Scientist: An arginine juts from a strand of our target, a CopG ribbon-helix-helix domain-containing protein. The target sequence is: MTGIRVYTLLTPGQKAELTALAAKLDRSVSYLIGRAIKDHIGGRARYSSAEATKKVFTRTDKETADRVKAVAAANSVHEWEVVNAAVETYLEAQN

The starting antibody Fv is: VH: EVQLQESGAELMKPGASVKISCKATGYTFTEAWIEWIKQRPGHSLEWIGEIDPGDGETYYNEKVKGKVTFTADASSNTAYMQLSSLTSEDSAVYYCARNDDGMDYWGQGTTLTVSS VL: DIELTQSPATLSVTPGDSVSLSCRASQSVGQKLHWYQQKSHESPRLLIKYASKRESGIPSRFSGSGSGTDFTLSINSVETEDFGVYFCQQNYAIPITFGGGTKLDIK

Co-folded model of the target and the binder:
Amino acid sequence: MTGIRVYTLLTPGQKAELTALAAKLDRSVSYLIGRAIKDHIGGRARYSSAEATKKVFTRTDKETADRVKAVAAANSVHEWEVVNAAVETYLEAQN
Amino acid sequence: EVQLQESGAELMKPGASVKISCKATGYTFTEAWIEWIKQRPGHSLEWIGEIDPGDGETYYNEKVKGKVTFTADASSNTAYMQLSSLTSEDSAVYYCARNDDGMDYWGQGTTLTVSS
Amino acid sequence: DIELTQSPATLSVTPGDSVSLSCRASQSVGQKLHWYQQKSHESPRLLIKYASKRESGIPSRFSGSGSGTDFTLSINSVETEDFGVYFCQQNYAIPITFGGGTKLDIK
């Protein structure tokens, strides 16, 4: 594993939800972002960047980082927007 | 006005352990990762590892496996690096740095001397 | 591990000269390559981030270029305060790695 650094921007609400979930699962926010990318990338028809101001990071493998890049290119959006959408889908799935 | 203040120089004997502190001020401590870097005299910079102060997640250089432990205390805005089983190879200056799209702020360095 | 090879190891120049410092990565880091200056007995100072973006407060005589594996730091009209060691650093993957440094000396 190469530990590729990947970031996103989260809304304050998304960050609060993810932080609470991480605490509940005894995991890091970084770990949950990594799971969100692996499990939910490309699962959205639309990408939103509204009010996303909180920068957060994870480290992932090269294959996953390349998938983020490919999906971003295919949809003409930034990589961080692809990750944001994956996090939102992940959070919705946890309900 | 971001500042990283490291603890003072250490003179240690082989086999001992030491804990170096890095107190952060001027920004939200949990929003950027802290990197730890070693520099031996006349050598380049060597990355030891990093910690996410928000949740304590750590990544270590494989070369320091079993030697180094990072912790962070959000209540005091302080990151710590513990080095164990000290040898003369551990004599160096140790820096902490904030990684926010580059290591934009560095501590002043902690000189560790390990001598019998 | 991504190895960064800096060349030359030392540059001896007269103030007013223009110089270029090379950093080559053993594999692509995209643009996640940063440049630092370290003066004697001081902490490193971030100069250029993402290959080409000057950090706030860095004089315009410093510039960076490159992408992937080949990167250059340029100093246009070196001043006496610029002497020291320059390091490149990749921020793409762990382990984070630094180049061996280029020492900029007065001739």

Colleague: Every binding verdict here rests on computed structures, with nothing measured. H: and L: mark the binder's heavy and light chains, each numbered sequentially; target residues have no prefix.

Scientist: H:Glu57 hydrogen-bonds to Ser28 and Ser30, and L:Asn91 grazes Arg5. Does H:E57I + L:N91D cost us any binding?

Colleague: No, predicted binding roughly holds, and the starting design remains the current lead. H:Ile57 only brushes Tyr31, while L:Asp91 forms salt bridges with Arg5 and Arg59, perhaps offsetting the lost hydrogen bonds.

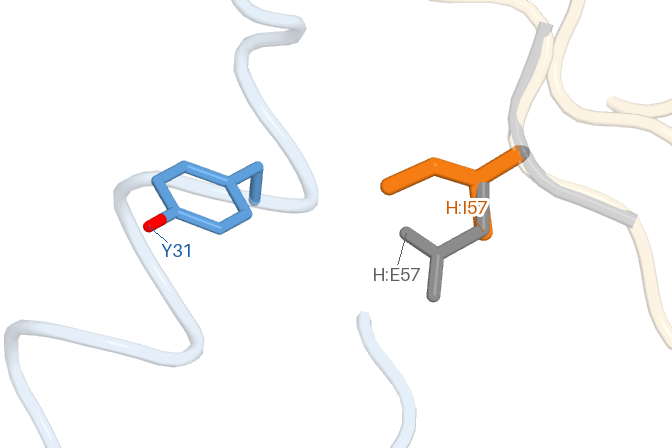
H:E57I near Tyr31, with the old binder laid onto the new pose (old side chain gray, new orange, target blue). Dashes in these pictures mark polar contacts in a single prediction; the text goes by what most predictions agree on, which may be fewer bonds.

Scientist: H:Trp33 lies against Phe57, Thr58 and Arg59, H:Glu57 bonds to those serines, and L:Lys32 to Arg5's backbone. Tell me if H:W33Y + H:E57S + L:K32Y compromises binding.

Colleague: Yes, severely, by prediction. No reliable complex emerges, so contacts cannot explain it.

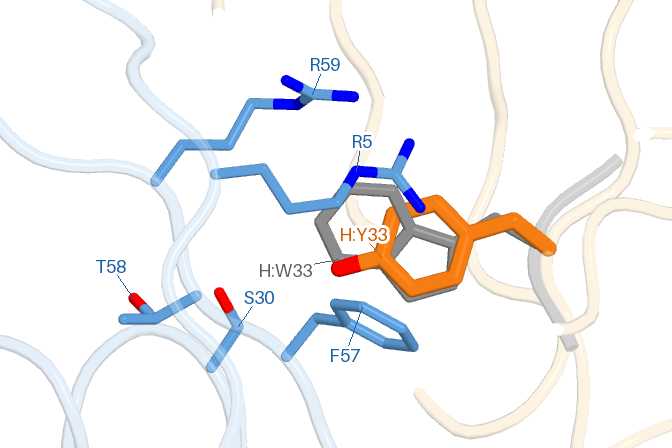
H:W33Y with Arg5, Ser30, Phe57, Thr58 and Arg59.

Scientist: H:Asp55 contacts Ser28 and Val29, H:Asp101 pairs with Lys55, and L:Asn91 skims Arg5. Is weaker binding expected from H:D55Y + H:D101F + L:N91V?

Colleague: Yes, much weaker binding is predicted. The pose is uncertain, but removing acids may suit this basic site poorly.

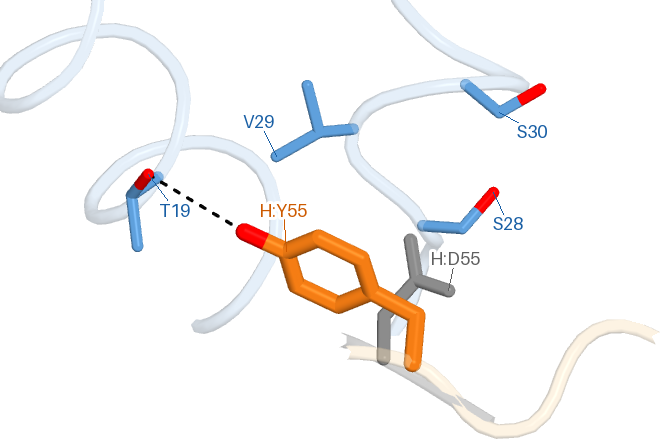
H:D55Y with Thr19, Ser28, Val29 and Ser30.

Scientist: Is H:D101E + L:K32Y + L:N91D bad news? The old residues meet Lys55, Arg5's backbone and, faintly, Arg5, respectively.

Colleague: No, good news: predicted binding rises, making this the current lead. The longer H:Glu101 keeps the Lys55 salt bridge and reaches Phe57, L:Tyr32 rests against Arg5, and L:Asp91 pairs with Arg5 and Arg59. Charge matching and closer packing probably help, though no edit is isolated.

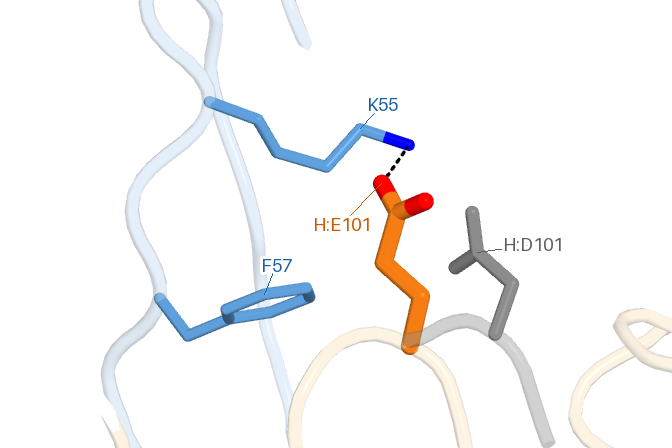
H:D101E with Lys55 and Phe57.

Scientist: H:Asp55 now touches Arg27 and hydrogen-bonds to Ser28; L:Ile96 grazes Arg59. Does H:D55K + L:I96L cost us anything?

Colleague: Yes, predicted binding falls. H:Lys55 gains a salt bridge to Asp26 and L:Leu96 still grazes Arg59, but H:Asp52 loses its Ser28 hydrogen bond and H:Glu101 leaves Phe57. Those losses may outweigh the new pairing.

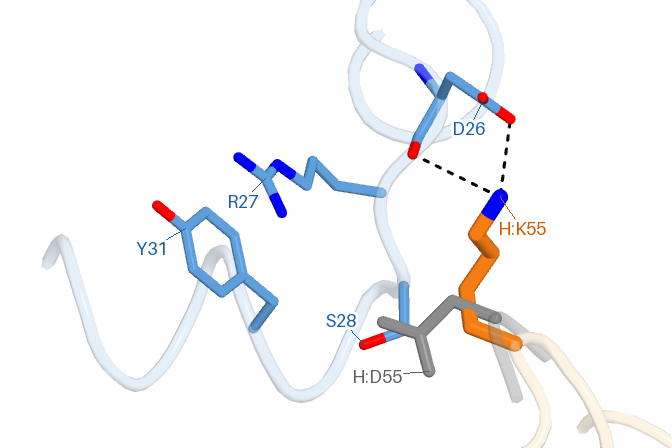
H:D55K with Asp26, Arg27, Ser28 and Tyr31.

Scientist: L:Ala93 touches Met1; L:Ile94 sits against Gly3 and Arg59, sharing a backbone hydrogen bond with Gly3. Tell me if L:A93I + L:I94V compromises binding.

Colleague: Yes, modelled binding is compromised. L:Ile93 meets Gly3 and Ile4 instead, while L:Val94 keeps the backbone bond but loses its Gly3 packing. Extra bulk may shift the loop.

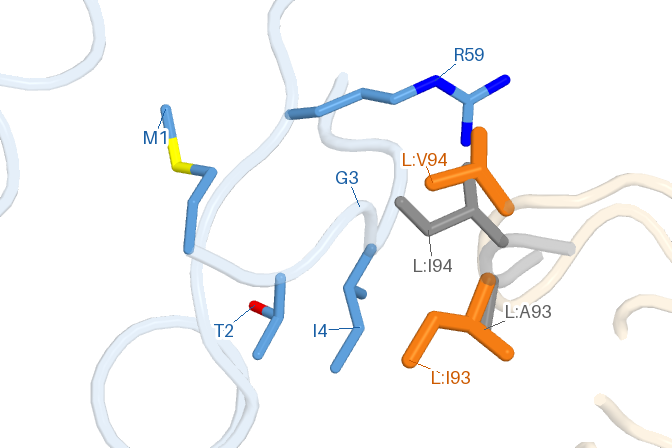
L:A93I + L:I94V with Met1 through Ile4 and Arg59.

Scientist: Neither H:Thr30 nor L:Gly30 consistently touches the target. Would one expect H:T30Y + L:G30K to bind less well?

Colleague: Yes, weaker binding is expected. H:Tyr30 finds no lasting partner, and L:Lys30 gains a salt bridge to Glu79, so the contacts leave the decline unexplained.

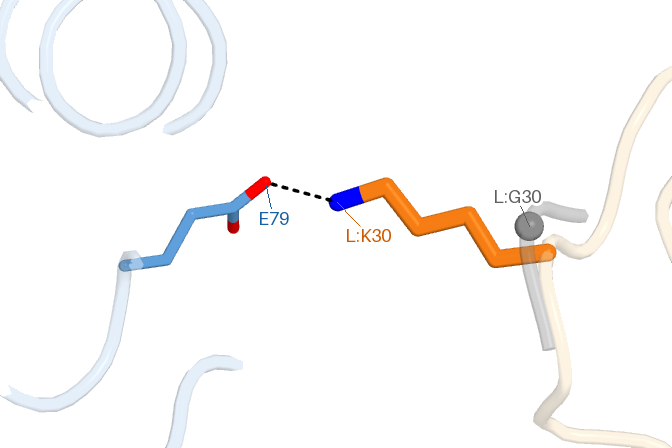
L:G30K with Glu79.

Scientist: H:Asp55 meets Arg27 and Ser28, H:Glu57 now lacks a stable partner, and L:Tyr92 touches Ile4 and bonds backbone to backbone with Arg5. Is H:D55T + H:E57I + L:Y92H bad news?

Colleague: Yes, predicted binding suffers greatly, with no dependable pose. H:E57I appeared earlier in a neutral design, so suspicion leans toward the other two.

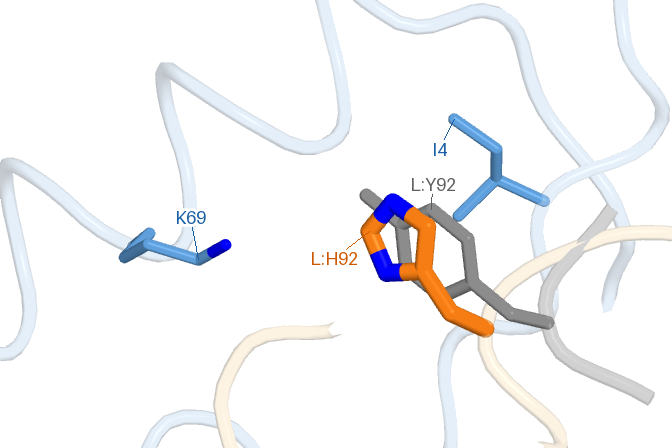
L:Y92H with Ile4 and Lys69.

Scientist: H:Glu50 forms a salt bridge with Arg59, L:Ala93 touches Met1, and L:Ile96 skims Arg59. Does H:E50W + L:A93L + L:I96Y cost us binding?

Colleague: Yes, the predicted loss is large. The binder's placement is unresolved, but losing an arginine's partner while enlarging three side chains could spoil both charge and fit.

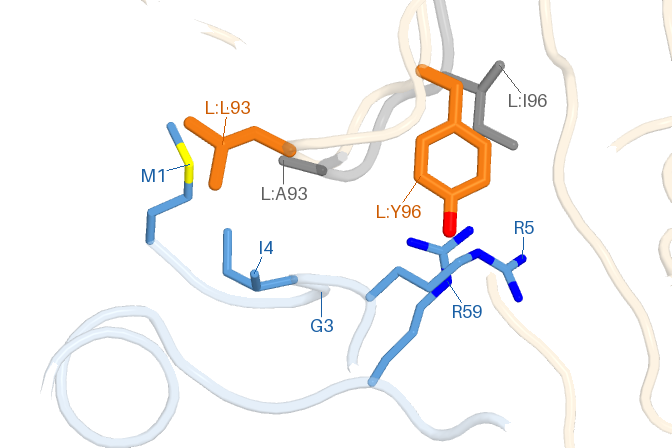
L:A93L + L:I96Y laid onto the earlier design's pose, with Met1, Gly3, Ile4, Arg5 and Arg59.

Scientist: H:Tyr59 leans on Arg59, L:Tyr92 on Ile4, and L:Ala93 on Met1. Tell me if H:Y59W + L:Y92K + L:A93Y compromises binding.

Colleague: Yes, computed binding drops sharply, and no trustworthy arrangement appears. Crowding, or positive charge near the arginines, might be responsible.

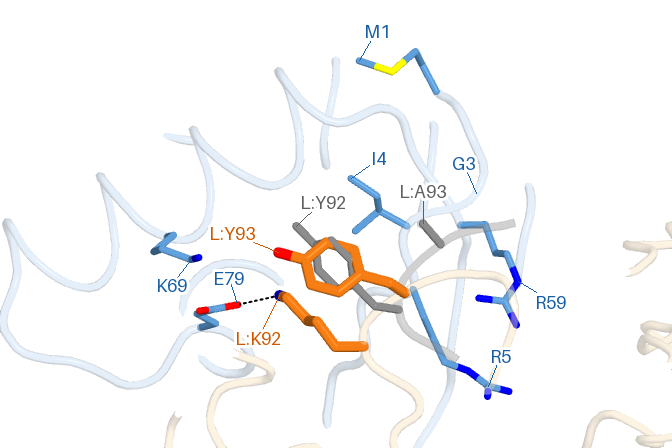
L:Y92K + L:A93Y with target residues including Met1, Ile4, Arg5 and Arg59.

Scientist: H:Glu50 pairs with Arg59, H:Asp100 brushes Phe57, and L:Asp91 pairs with Arg5 and Arg59. Is H:E50L + H:D100L + L:D91W expected to bind less well than the current lead?

Colleague: Yes, far weaker binding is predicted. Without a credible pose, I can only infer that the arginines need their acidic partners.

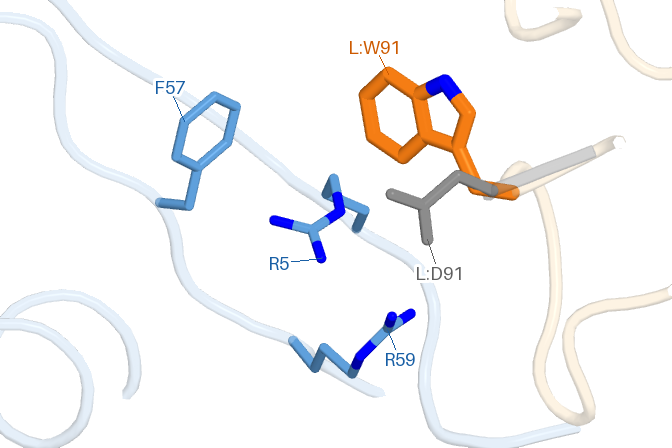
L:D91W laid onto the earlier design's pose, with Arg5, Phe57 and Arg59.

Scientist: H:Asp55 contacts Arg27 and Ser28, H:Asn99 grazes Arg5, and L:Tyr50 skims Lys55 and Phe57. Is H:D55L + H:N99S + L:Y50N bad news?

Colleague: Yes, modelled binding suffers. H:Leu55 meets Val29 and H:Ser99 hydrogen-bonds to Arg5, but L:Asn50 disengages. H:Asp52 loses its Ser28 bond and H:Glu101 its packing against Lys55 and Phe57, plausibly explaining the decline.

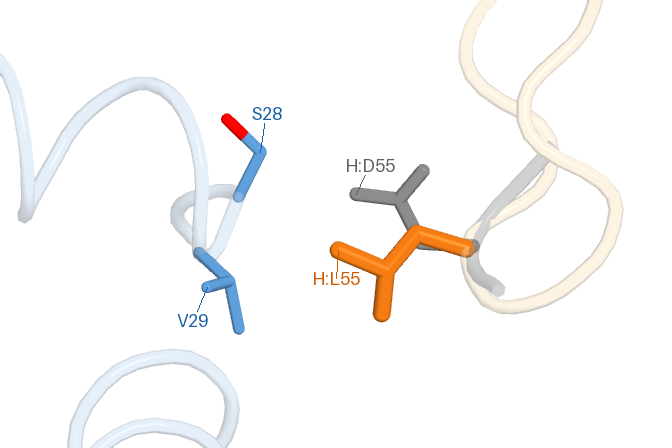
H:D55L with Ser28 and Val29, the old binder laid onto the new pose.

Scientist: In the current lead, H:Glu31 pairs with Lys15, H:Asp55 meets Arg27 and Ser28, and H:Asp100 brushes Phe57. Does H:E31M + H:D55A + H:D100G cost us anything?

Colleague: Yes, a great deal of predicted binding. No pose is convincing; shedding three acids may weaken attraction to this basic surface.

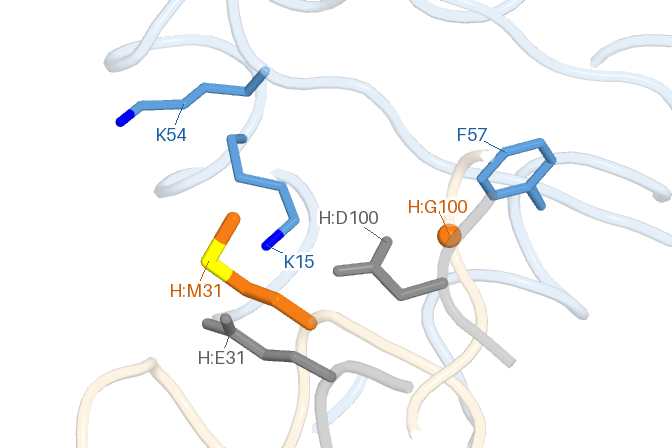
H:E31M + H:D100G with Lys15, Lys54 and Phe57.

Scientist: H:Asp55 has those same contacts, and H:Tyr59 rests on Arg59. Tell me if H:D55S + H:Y59F compromises binding.

Colleague: Yes, it is predicted to weaken. H:Phe59 keeps the Arg59 contact, while H:Ser55 touches Ser28 without the hydrogen bond and loses Arg27. That tentatively implicates the serine.

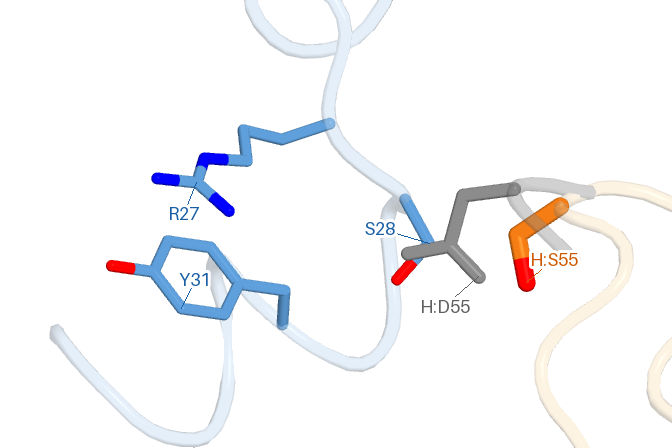
H:D55S with Arg27, Ser28 and Tyr31.

Scientist: H:Asp100, L:Gln27 and L:Ile96 only graze Phe57, Met1 and Arg59, respectively. Would one expect H:D100I + L:Q27L + L:I96S to bind less well?

Colleague: No, one would expect better binding, and this becomes the current lead. H:Ile100 still just brushes Phe57, and the other two make no lasting contact. However, H:Trp33 and H:Asn99 settle against Phe57 as H:Glu101 leaves it, and H:Trp33 hydrogen-bonds to Ser30. The benefit may come indirectly, through repositioned loops.

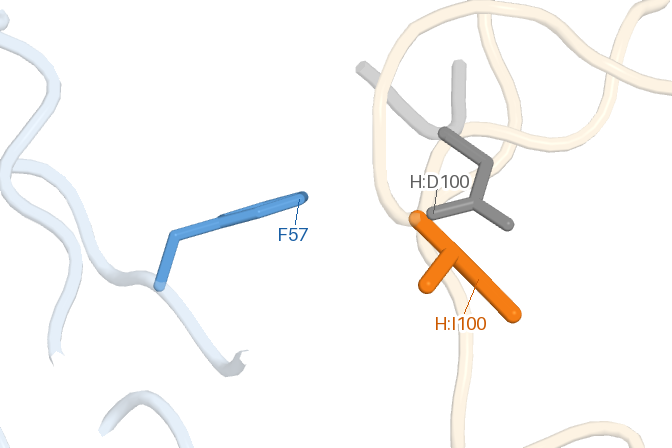
H:D100I with Phe57.

Scientist: L:Gln31 has no regular partner, and L:Ile94 touches Gly3 and Arg59, now without its backbone bond. Is L:Q31D + L:I94V bad news?

Colleague: No, predicted binding rises, and both edits are kept. L:Asp31 skims Tyr7, L:Val94 restores the Gly3 backbone bond, and L:Tyr92's backbone bonds to Arg59. Those bonds may explain the gain, but L:I94V also appeared in a losing design with L:A93I, so context seems to matter.

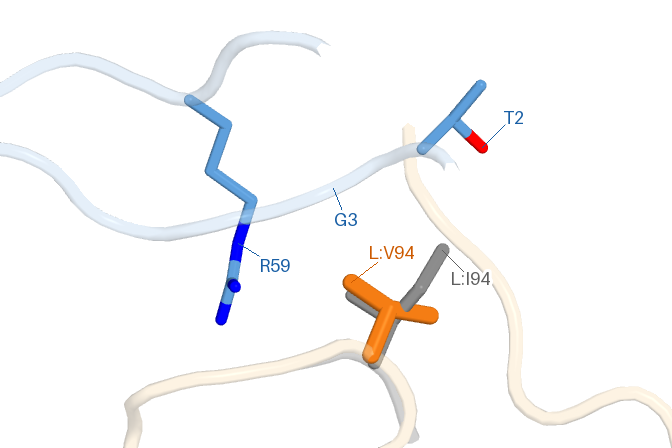
L:I94V with Thr2, Gly3 and Arg59.

Scientist: Which design is best overall?

Colleague: That one, predicted to bind far better than the start. It carries H:D100I + H:D101E + L:Q27L + L:Q31D + L:K32Y + L:N91D + L:I94V + L:I96S and reads: VH: EVQLQESGAELMKPGASVKISCKATGYTFTEAWIEWIKQRPGHSLEWIGEIDPGDGETYYNEKVKGKVTFTADASSNTAYMQLSSLTSEDSAVYYCARNIEGMDYWGQGTTLTVSS VL: DIELTQSPATLSVTPGDSVSLSCRASLSVGDYLHWYQQKSHESPRLLIKYASKRESGIPSRFSGSGSGTDFTLSINSVETEDFGVYFCQQDYAVPSTFGGGTKLDIK

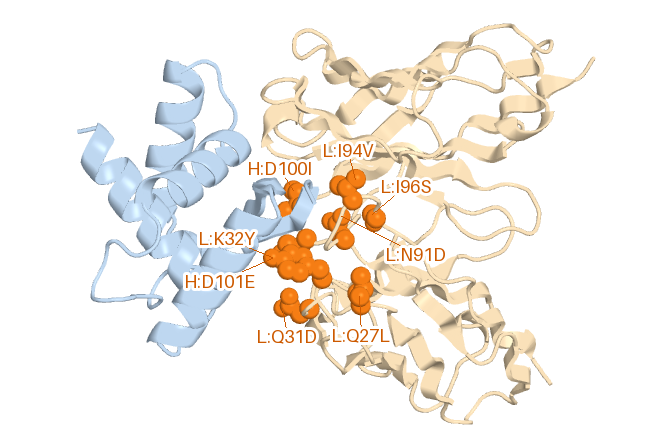
The final complex, target pale blue and binder pale orange, with side chains changed from the start as orange spheres.

Scientist: So what does this target want?

Colleague: The predictions favor acids facing its arginines: H:Glu50 and L:Asp91 pair with Arg5 and Arg59, and H:Glu35 with Arg5. Aromatics supply packing, with H:Trp33 on Phe57, H:Tyr59 on Arg59, L:Tyr32 on Arg5, L:Tyr50 on Tyr7 and L:Tyr92 on Ile4. Backbone bonds from L:Tyr92 and L:Val94 hold the target's first strand, while H:Asp52 meets Ser28 and H:Glu101 meets Lys55.

They disfavor removing the arginines' acidic partners, enlarging L:Ala93, or replacing L:Tyr92 or H:Asp55. Every such design fares worse, though each carries other edits too, so the blame is inferred.